# Side-chain replacements in a nanobody against a DUF721 domain-containing protein

The site on this DUF721 domain-containing protein from Bacteroidota is largely helical, with nonpolar side chains set among charged and polar ones. A binder has to cover the nonpolar surface while compensating any polar groups it takes out of water.

Target sequence: MAQFKRSNEQSMGEALSQWLDRYRLRQGTDNSRVLQAWDEIMGPSVARQTSRKKVENGILVIQLDSAVVRKELLMMKGKIVSSINEHVGRNAIKDVQIF

Starting nanobody (VHH): DVQLVESGGGLVQPGGSLRLSCVASGFTFSRYAMGWVRQAPGKGLEWVSEIAAFGLPLYADSVKGRFAISRDNAKNTLYLQMNRLKPEDTAVYYCARGESENGGYAYAGQGTQVTVSS

Structure prediction before any mutation:
């Protein structure tokens, strides 16, 4: 109860550390939600053909085994970005790149 | 609770058409890919068609060009238009929701019987 100064000084260091931890956790959670959203939005067939997926700098990077599906999805990138962000509940990605 | 209710099956002659419907509740329909699977008498499940949350359709080779999958996200309803039906299409048709894990389907309704017979 009479520890405001000591508590305040320790609280500043703990608050900064907690903020950094929450920031890192939030970024990881968003990326994980984006990767899960890809599978749920596209469905089992596309998910099985997705050989690599990752999020870098707000861009969802996808590698697909099927050239036909890749061509169709490239024509729909805007819908993909919108569907992912609606699924996550915020603007988690700004673009999708499909290879 | 996730609920899927199929309807629209029946008896039809070869060359005929049927339209199946699946009304979904208990989840955010627009966030998930949806699919149709079927089971012929004495056989295992066969994947028929799948549609992405944003509307991209995919088909099994055996139905491509004859069947058309669609969805109305505002009505929480999945459709399968089946044209030029063949006796080989005779089966119980199930609506199913896509899942992320293992690239499979979860939750299926009770099914609707389609019988194609002369």
């Amino acid at each position: 109860m009479a520890q405001f100064k000591r508590s305040n000084e320790q609280s500043m260091g703990e608050a900064l550390s907690q903020w950094l931890d929450r920031y890192r956790l939030r970024q990881g959670t968003d990326n994980s939600r984006v990767l899960q959203a890809w599978d749920e939005i596209m469905g089992p067939s596309v998910a099985r053909q997705t050989s690599r997926k990752k999020v870098e700098n707000g861009i969802l990077v996808i590698q697909l085994d099927s050239a036909v599906v890749r061509k169709e999805l490239l024509m729909m990138k805007g819908k993909i970005v919108s569907s992912i962000n609606e699924h996550v509940g915020r603007n988690a990605i700004k673009d999708v790149q499909i290879f | 609770d996730v609920q899927l209710v199929e309807s629209g099956g029946g008896l039809v002659q070869p060359g005929g058409s049927l339209r199946l419907s699946c009304v979904a509740s208990g989840f955010t329909f627009s966030r998930y890919a949806m699919g149709w699977v079927r089971q012929a008498p004495g056989k295992g499940l066969e994947w028929v068609s799948e549609i992405a949350a944003f509307g991209l359709p995919l088909y099994a080779d055996s139905v491509k060009g004859r069947f058309a999958i669609s969805r109305d996200n505002a009505k929480n309803t999945l459709y399968l238009q089946m044209n030029r039906l063949k006796p080989e299409d005779t089966a119980v048709y199930y609506c199913a929701r896509g899942e992320s894990e293992n690239g499979g389907y979860a939750y299926a309704g009770q099914g609707t019987q389609v019988t194609v017979s002369s």

Numbering is sequential along each chain and follows no antibody scheme. Residues belong to the binder unless identified as the target's. All structures and outcomes here are computed predictions, not laboratory measurements. Each variant is built from and compared with the reference, the best design so far.

1. The replacements are F to Y at position 54 and S to L at position 100. F54 sits against target I41, M42, L73, M76, K79 and I80, and S100 against target D39 and E40. Predicted binding is greatly reduced, and the variant cannot be placed reliably on the target. A hydroxyl in a mostly nonpolar patch or a leucine beside two carboxylates could each be responsible.

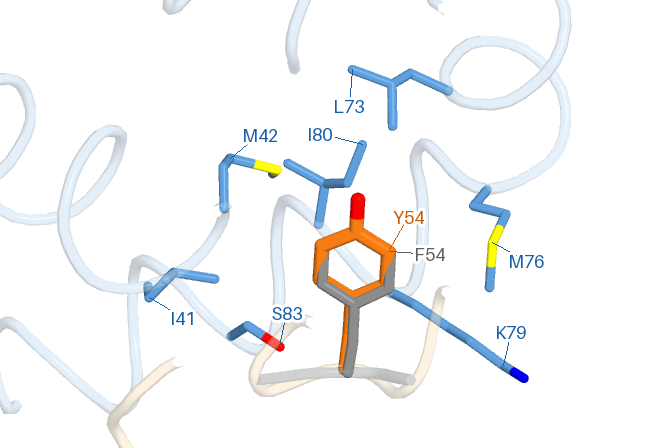
F to Y at position 54, with the old side chain gray, the new one orange, and target residues including I41, M42, M76 and I80 blue. Throughout, dashed lines are the polar contacts of just the one model drawn; the text goes by what most predictions agree on, which may be fewer bonds.

2. E to M at position 50 is paired with A to F at position 52. E50 lies against target G43 and S45 and hydrogen-bonds to the latter's backbone, while A52 only grazes target I41 and M42. This is a much poorer predicted binder, with no dependable binding geometry. Methionine gives up the carboxylate, and phenylalanine may be too large for its space.

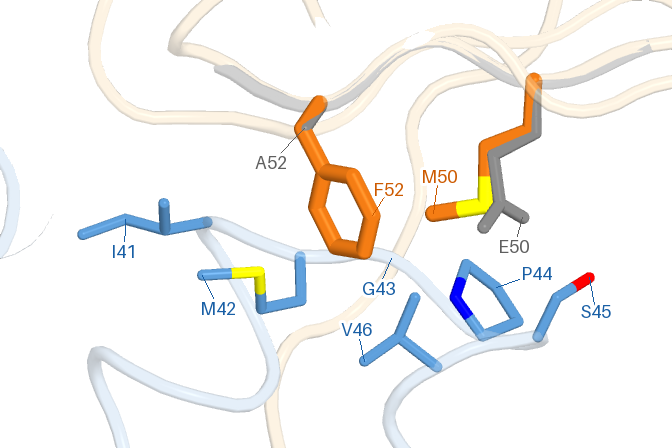
E to M at position 50 and A to F at position 52, with target I41 through V46.

3. This variant carries L to Y at position 58 and S to N at position 100. L58 is at the edge of contact with target S45, V46 and V69, and S100 touches target D39 and E40. The calculation disfavors the pair. Y58 reaches target V46 and V69 and N100 keeps target D39, but the binder shifts, separating F54 from target L73 and L56 from target E72. The added bulk may cost more in neighboring packing than it supplies.

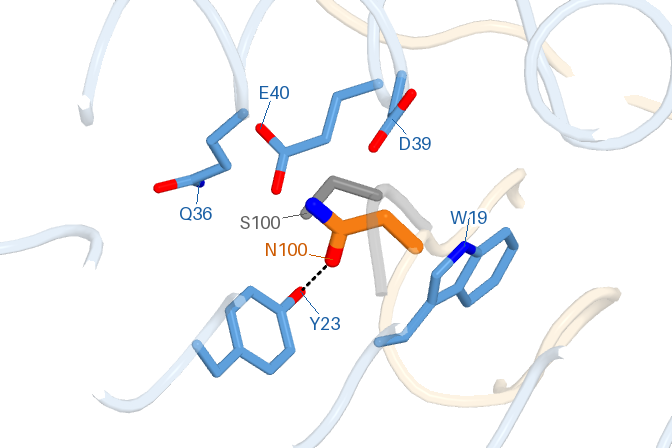
S to N at position 100, with target residues including Q36, D39 and E40.

4. R to I at position 31 accompanies G to K at position 98. R31 rests on target H87 and hydrogen-bonds with it, and G98 skims target P44. The variant is expected to be a far weaker binder, and its placement is uncertain. Lysine may not fit where glycine was, although a cost from the branched isoleucine cannot be excluded.

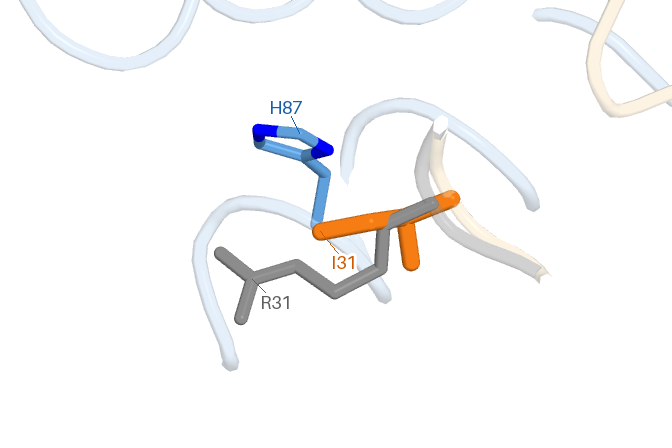
R to I at position 31, with target H87.

5. R to S at position 31 and S to A at position 100 alter the residues that meet target H87 and the target's D39 and E40, respectively. Predicted binding is essentially unchanged, and the starting design remains the reference. S31 touches target H87 without the hydrogen bonds, and A100 meets target Q36 and E40. Neither the arginine nor the serine hydroxyl at position 100 appears indispensable.

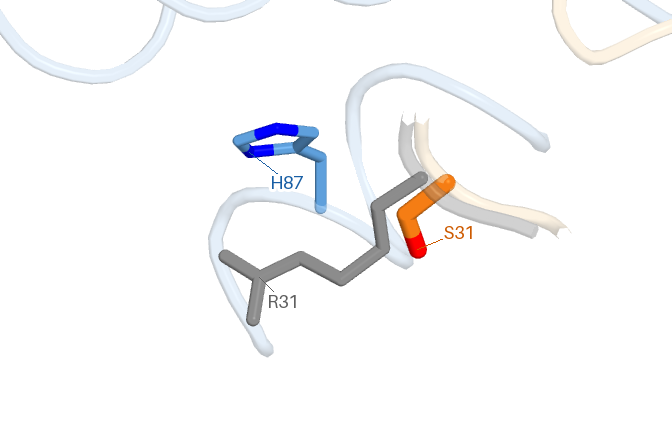
R to S at position 31, with target H87.

6. R to K at position 31 is combined with E to H at position 50. The original residues hydrogen-bond to target H87 and the backbone of target S45, respectively. The combination is strongly disfavored by the calculation, which yields no trustworthy complex. Because lysine retains the charge and position 31 tolerates serine in variant 5, loss of the glutamate is the likelier cause.

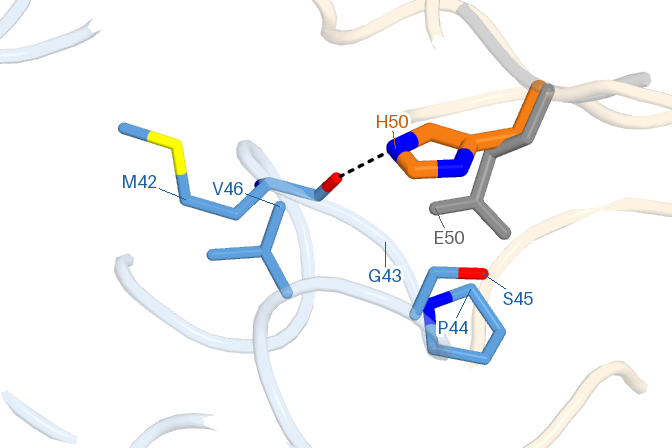
E to H at position 50, with target M42 through V46.

7. The replacements are R to Y at position 31, where arginine engages target H87, and S to N at position 100, where serine contacts target D39 and E40. Predicted binding is improved, and this variant becomes the reference. In a shifted pose, Y31 lies across target E86 and H87 and hydrogen-bonds to the former's backbone, while N100 scarcely reaches target E40. The tyrosine's broader contact is a plausible source of the gain, though it is not tested alone.

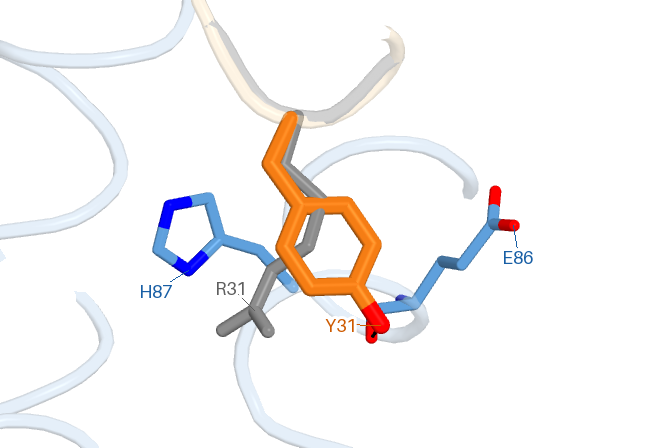
R to Y at position 31, with target E86 and H87.

8. L to F at position 56 comes with G to K at position 103. L56 contacts target E72, L73 and M76, whereas G103 has no consistent partner in this reference. The result is a better predicted binder, and both replacements are carried forward. F56 adds target V69 to the leucine's contacts and A52 settles against target M42, although F54 loses target L73. K103 makes no persistent contact, so fuller coverage of the nonpolar patch by the ring is the more evident, but unproven, explanation.

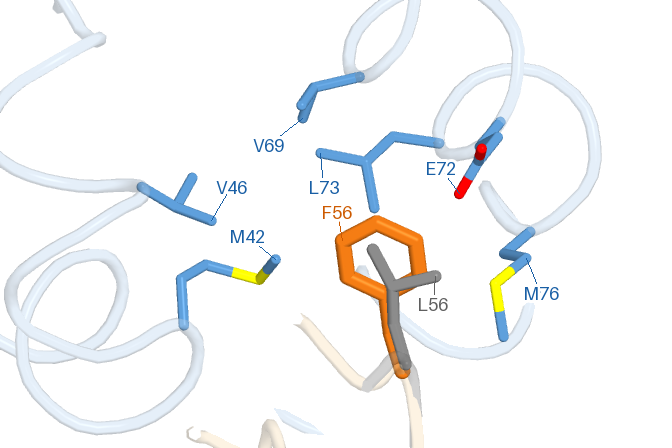
L to F at position 56, with target residues including V69, E72, L73 and M76.

9. A to M at position 33 is the only replacement. The backbone of A33 hydrogen-bonds to that of target E40. Methionine is expected to hurt binding severely, and no reliable arrangement of the two proteins emerges. Where the main chains approach this closely, there is probably no room for a long side chain.

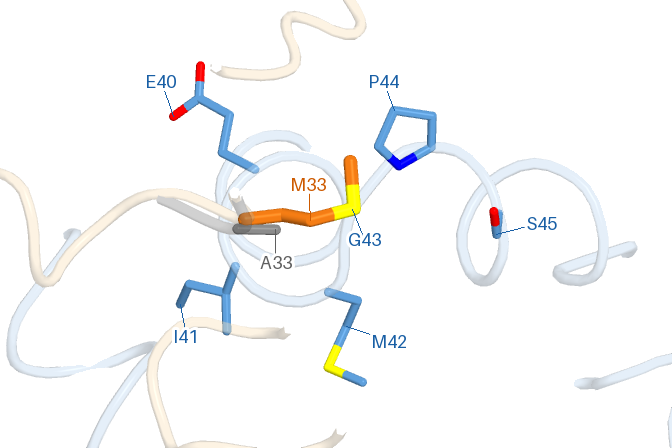
A to M at position 33, with target E40 through S45.

10. A to G at position 33 removes the methyl group from the same residue, whose backbone pairs with target E40. The calculation favors glycine, which enters the reference. G33 forms backbone hydrogen bonds with both target E40 and I41, and elsewhere K103 comes near the like-charged target K53. Together with variant 9, this suggests that less bulk lets the main chains meet more closely.

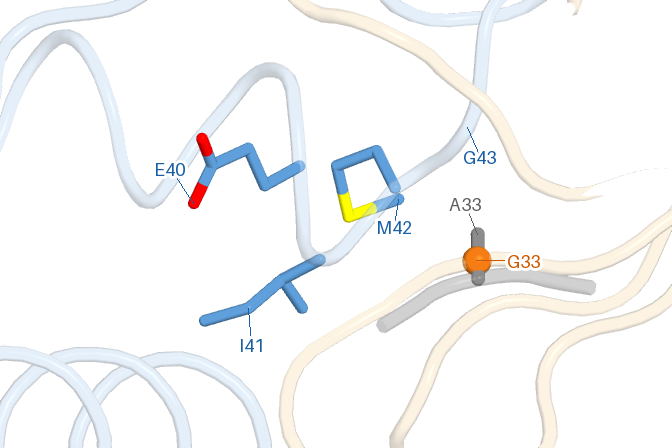
A to G at position 33, with target E40, I41, M42 and G43.

11. This variant has E to W at position 50. In the reference, E50 lies along target G43, P44 and S45, hydrogen-bonding to that serine's backbone and side chain. Predicted binding is sharply reduced. W50 still touches target G43 and P44 but makes neither bond. The binder moves, bringing L45 to target F4 and W47 to target S45 while drawing K103 away from target A47 and R48. The indole's bulk and its inability to accept hydrogen bonds as a carboxylate does probably both matter.

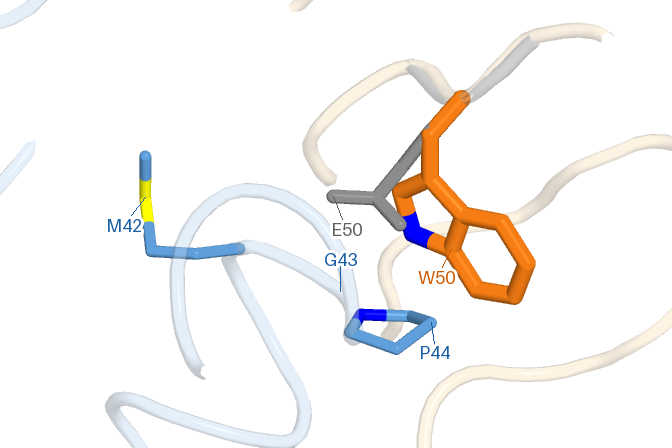
E to W at position 50, with target M42, G43 and P44.

12. N to A at position 100 is joined by G to E at position 104. N100 now contacts target Q36 and E40, and G104 only brushes target P44 and R48. The variant is expected to be a stronger binder and becomes the reference. A100 retains target E40, E104 lies against target Q3 and K5 and forms a salt bridge with the lysine, and L58 gains target V46. The new charge pair near the target's N terminus is a likely contributor, though alanine may also help.

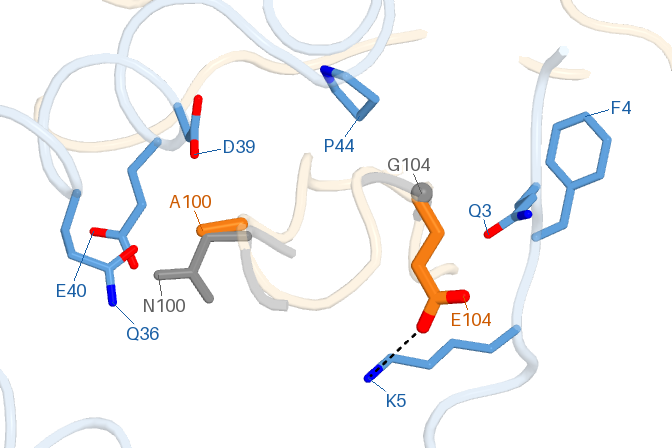
N to A at position 100 and G to E at position 104, with target residues including Q3, K5, Q36 and E40.

13. The replacements are Y to R at position 105 and A to P at position 106. Y105 pairs its backbone with target Q3 and K5 and rests against target F4 and P44, while A106 touches target K5. This is a much poorer predicted binder. Neither new residue holds a contact, the binder shifts, and both E50 and L58 lose their links to target V46. Proline lacks an amide hydrogen and may disrupt the strand pairing, while arginine gives up the aromatic ring.

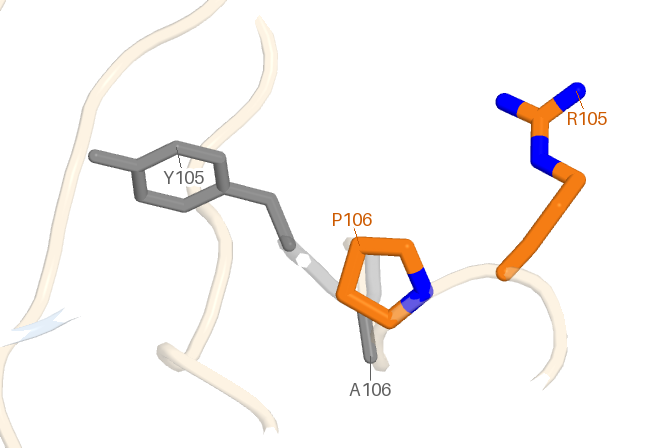
Y to R at position 105 and A to P at position 106.

14. K to G at position 103 and E to G at position 104 restore the starting glycines. In this reference, K103 contacts target P44, A47 and R48, and E104 touches target Q3 and pairs with target K5. The reversion is expected to hurt binding greatly. G103 preserves a backbone hydrogen bond to target R48, but the salt bridge and nearly all packing at both positions disappear. These losses, perhaps with added loop flexibility, could explain the result, but the two positions' shares cannot be separated.

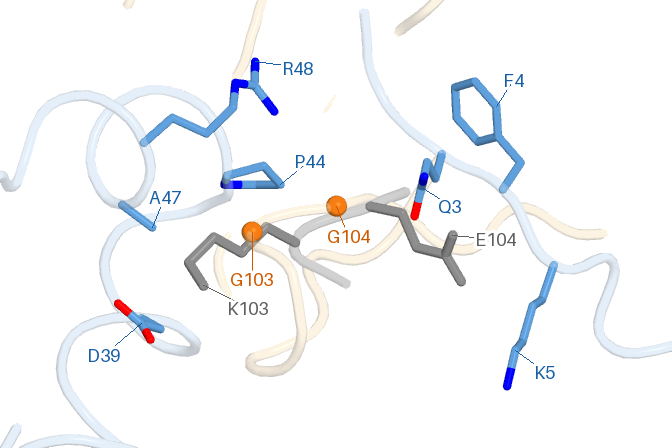
K to G at position 103 and E to G at position 104, with target residues including Q3, K5, P44, A47 and R48.

15. Y to D at position 32 is paired with Y to N at position 105. Y32 leans on target E40, and Y105 engages target Q3, F4, K5 and P44. The calculation strongly disfavors this variant and leaves its position on the target unresolved. Aspartate may repel target E40, and asparagine probably cannot supply the nonpolar surface of a ring.

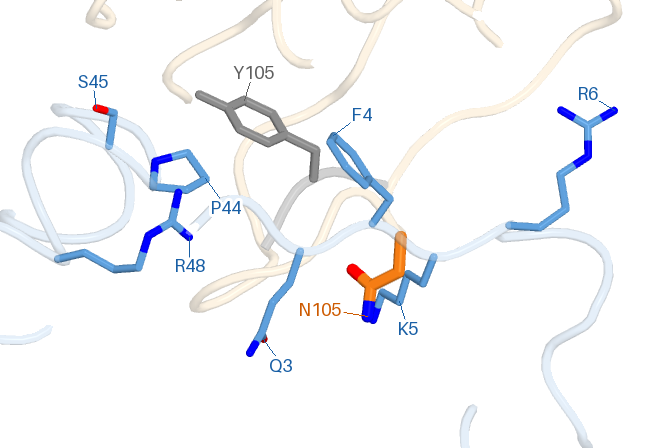
Y to N at position 105, with target residues including Q3, F4, K5 and P44.

16. Y to F at position 31 accompanies E to L at position 50. Y31 covers target E86 and H87, and E50 runs along target G43 to S45, hydrogen-bonding to the backbone of target S45 and V46. A far weaker binder is predicted. In a shifted pose, F31 keeps both partners and adds a backbone hydrogen bond to target H87, whereas L50 touches target M42, G43, P44 and V46 without hydrogen bonding. As in the other variants at position 50, the missing carboxylate is the probable cause.

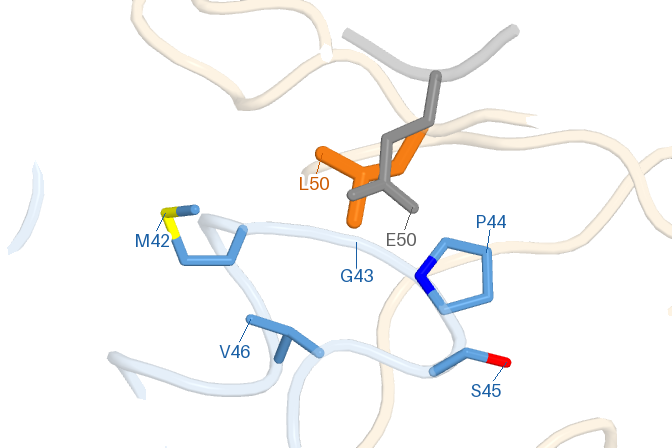
E to L at position 50, with target M42 through V46.

The best design overall is variant 12, a far better predicted binder than the start, with a confidently modelled interface. It differs from the start at Y31, G33, F56, A100, K103 and E104.

Final sequence: DVQLVESGGGLVQPGGSLRLSCVASGFTFSYYGMGWVRQAPGKGLEWVSEIAAFGFPLYADSVKGRFAISRDNAKNTLYLQMNRLKPEDTAVYYCARGEAENKEYAYAGQGTQVTVSS

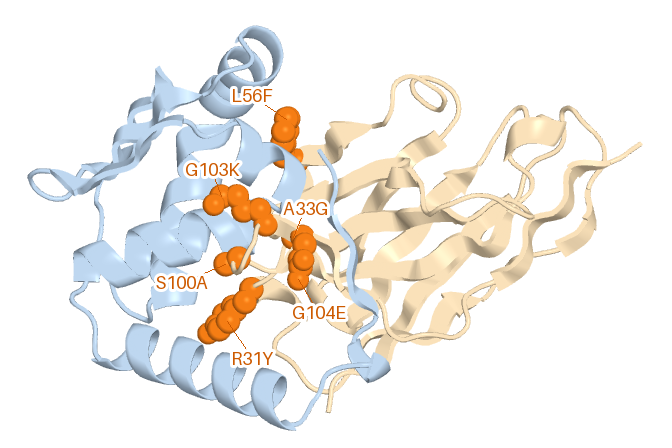
The final complex, with the target pale blue, the binder pale orange and the side chains that differ from the start as orange spheres.

The predictions favor a binder that covers the target's nonpolar patch (I41, M42, V69, L73, M76 and I80) with phenylalanines at positions 54 and 56. They favor glutamate at position 50 to accept hydrogen bonds from the target backbone at S45 and V46, and glycine at position 33 for a close approach to target E40. Tyrosines at positions 31 and 32 cover target E86, H87 and E40, while alanine suffices at position 100. In the favored loop, K103 lies against target A47 and R48, E104 pairs with target K5, and aromatic Y105 and small A106 follow the target's N-terminal strand.

The calculation most clearly disfavors bulk at position 33 and loss of the carboxylate at position 50. On the less direct evidence of paired replacements, it also disfavors large residues at positions 52 and 98, a hydroxyl on the ring at 54, an acid at 32, glycines at 103 and 104, loss of the ring at 105, and proline at 106.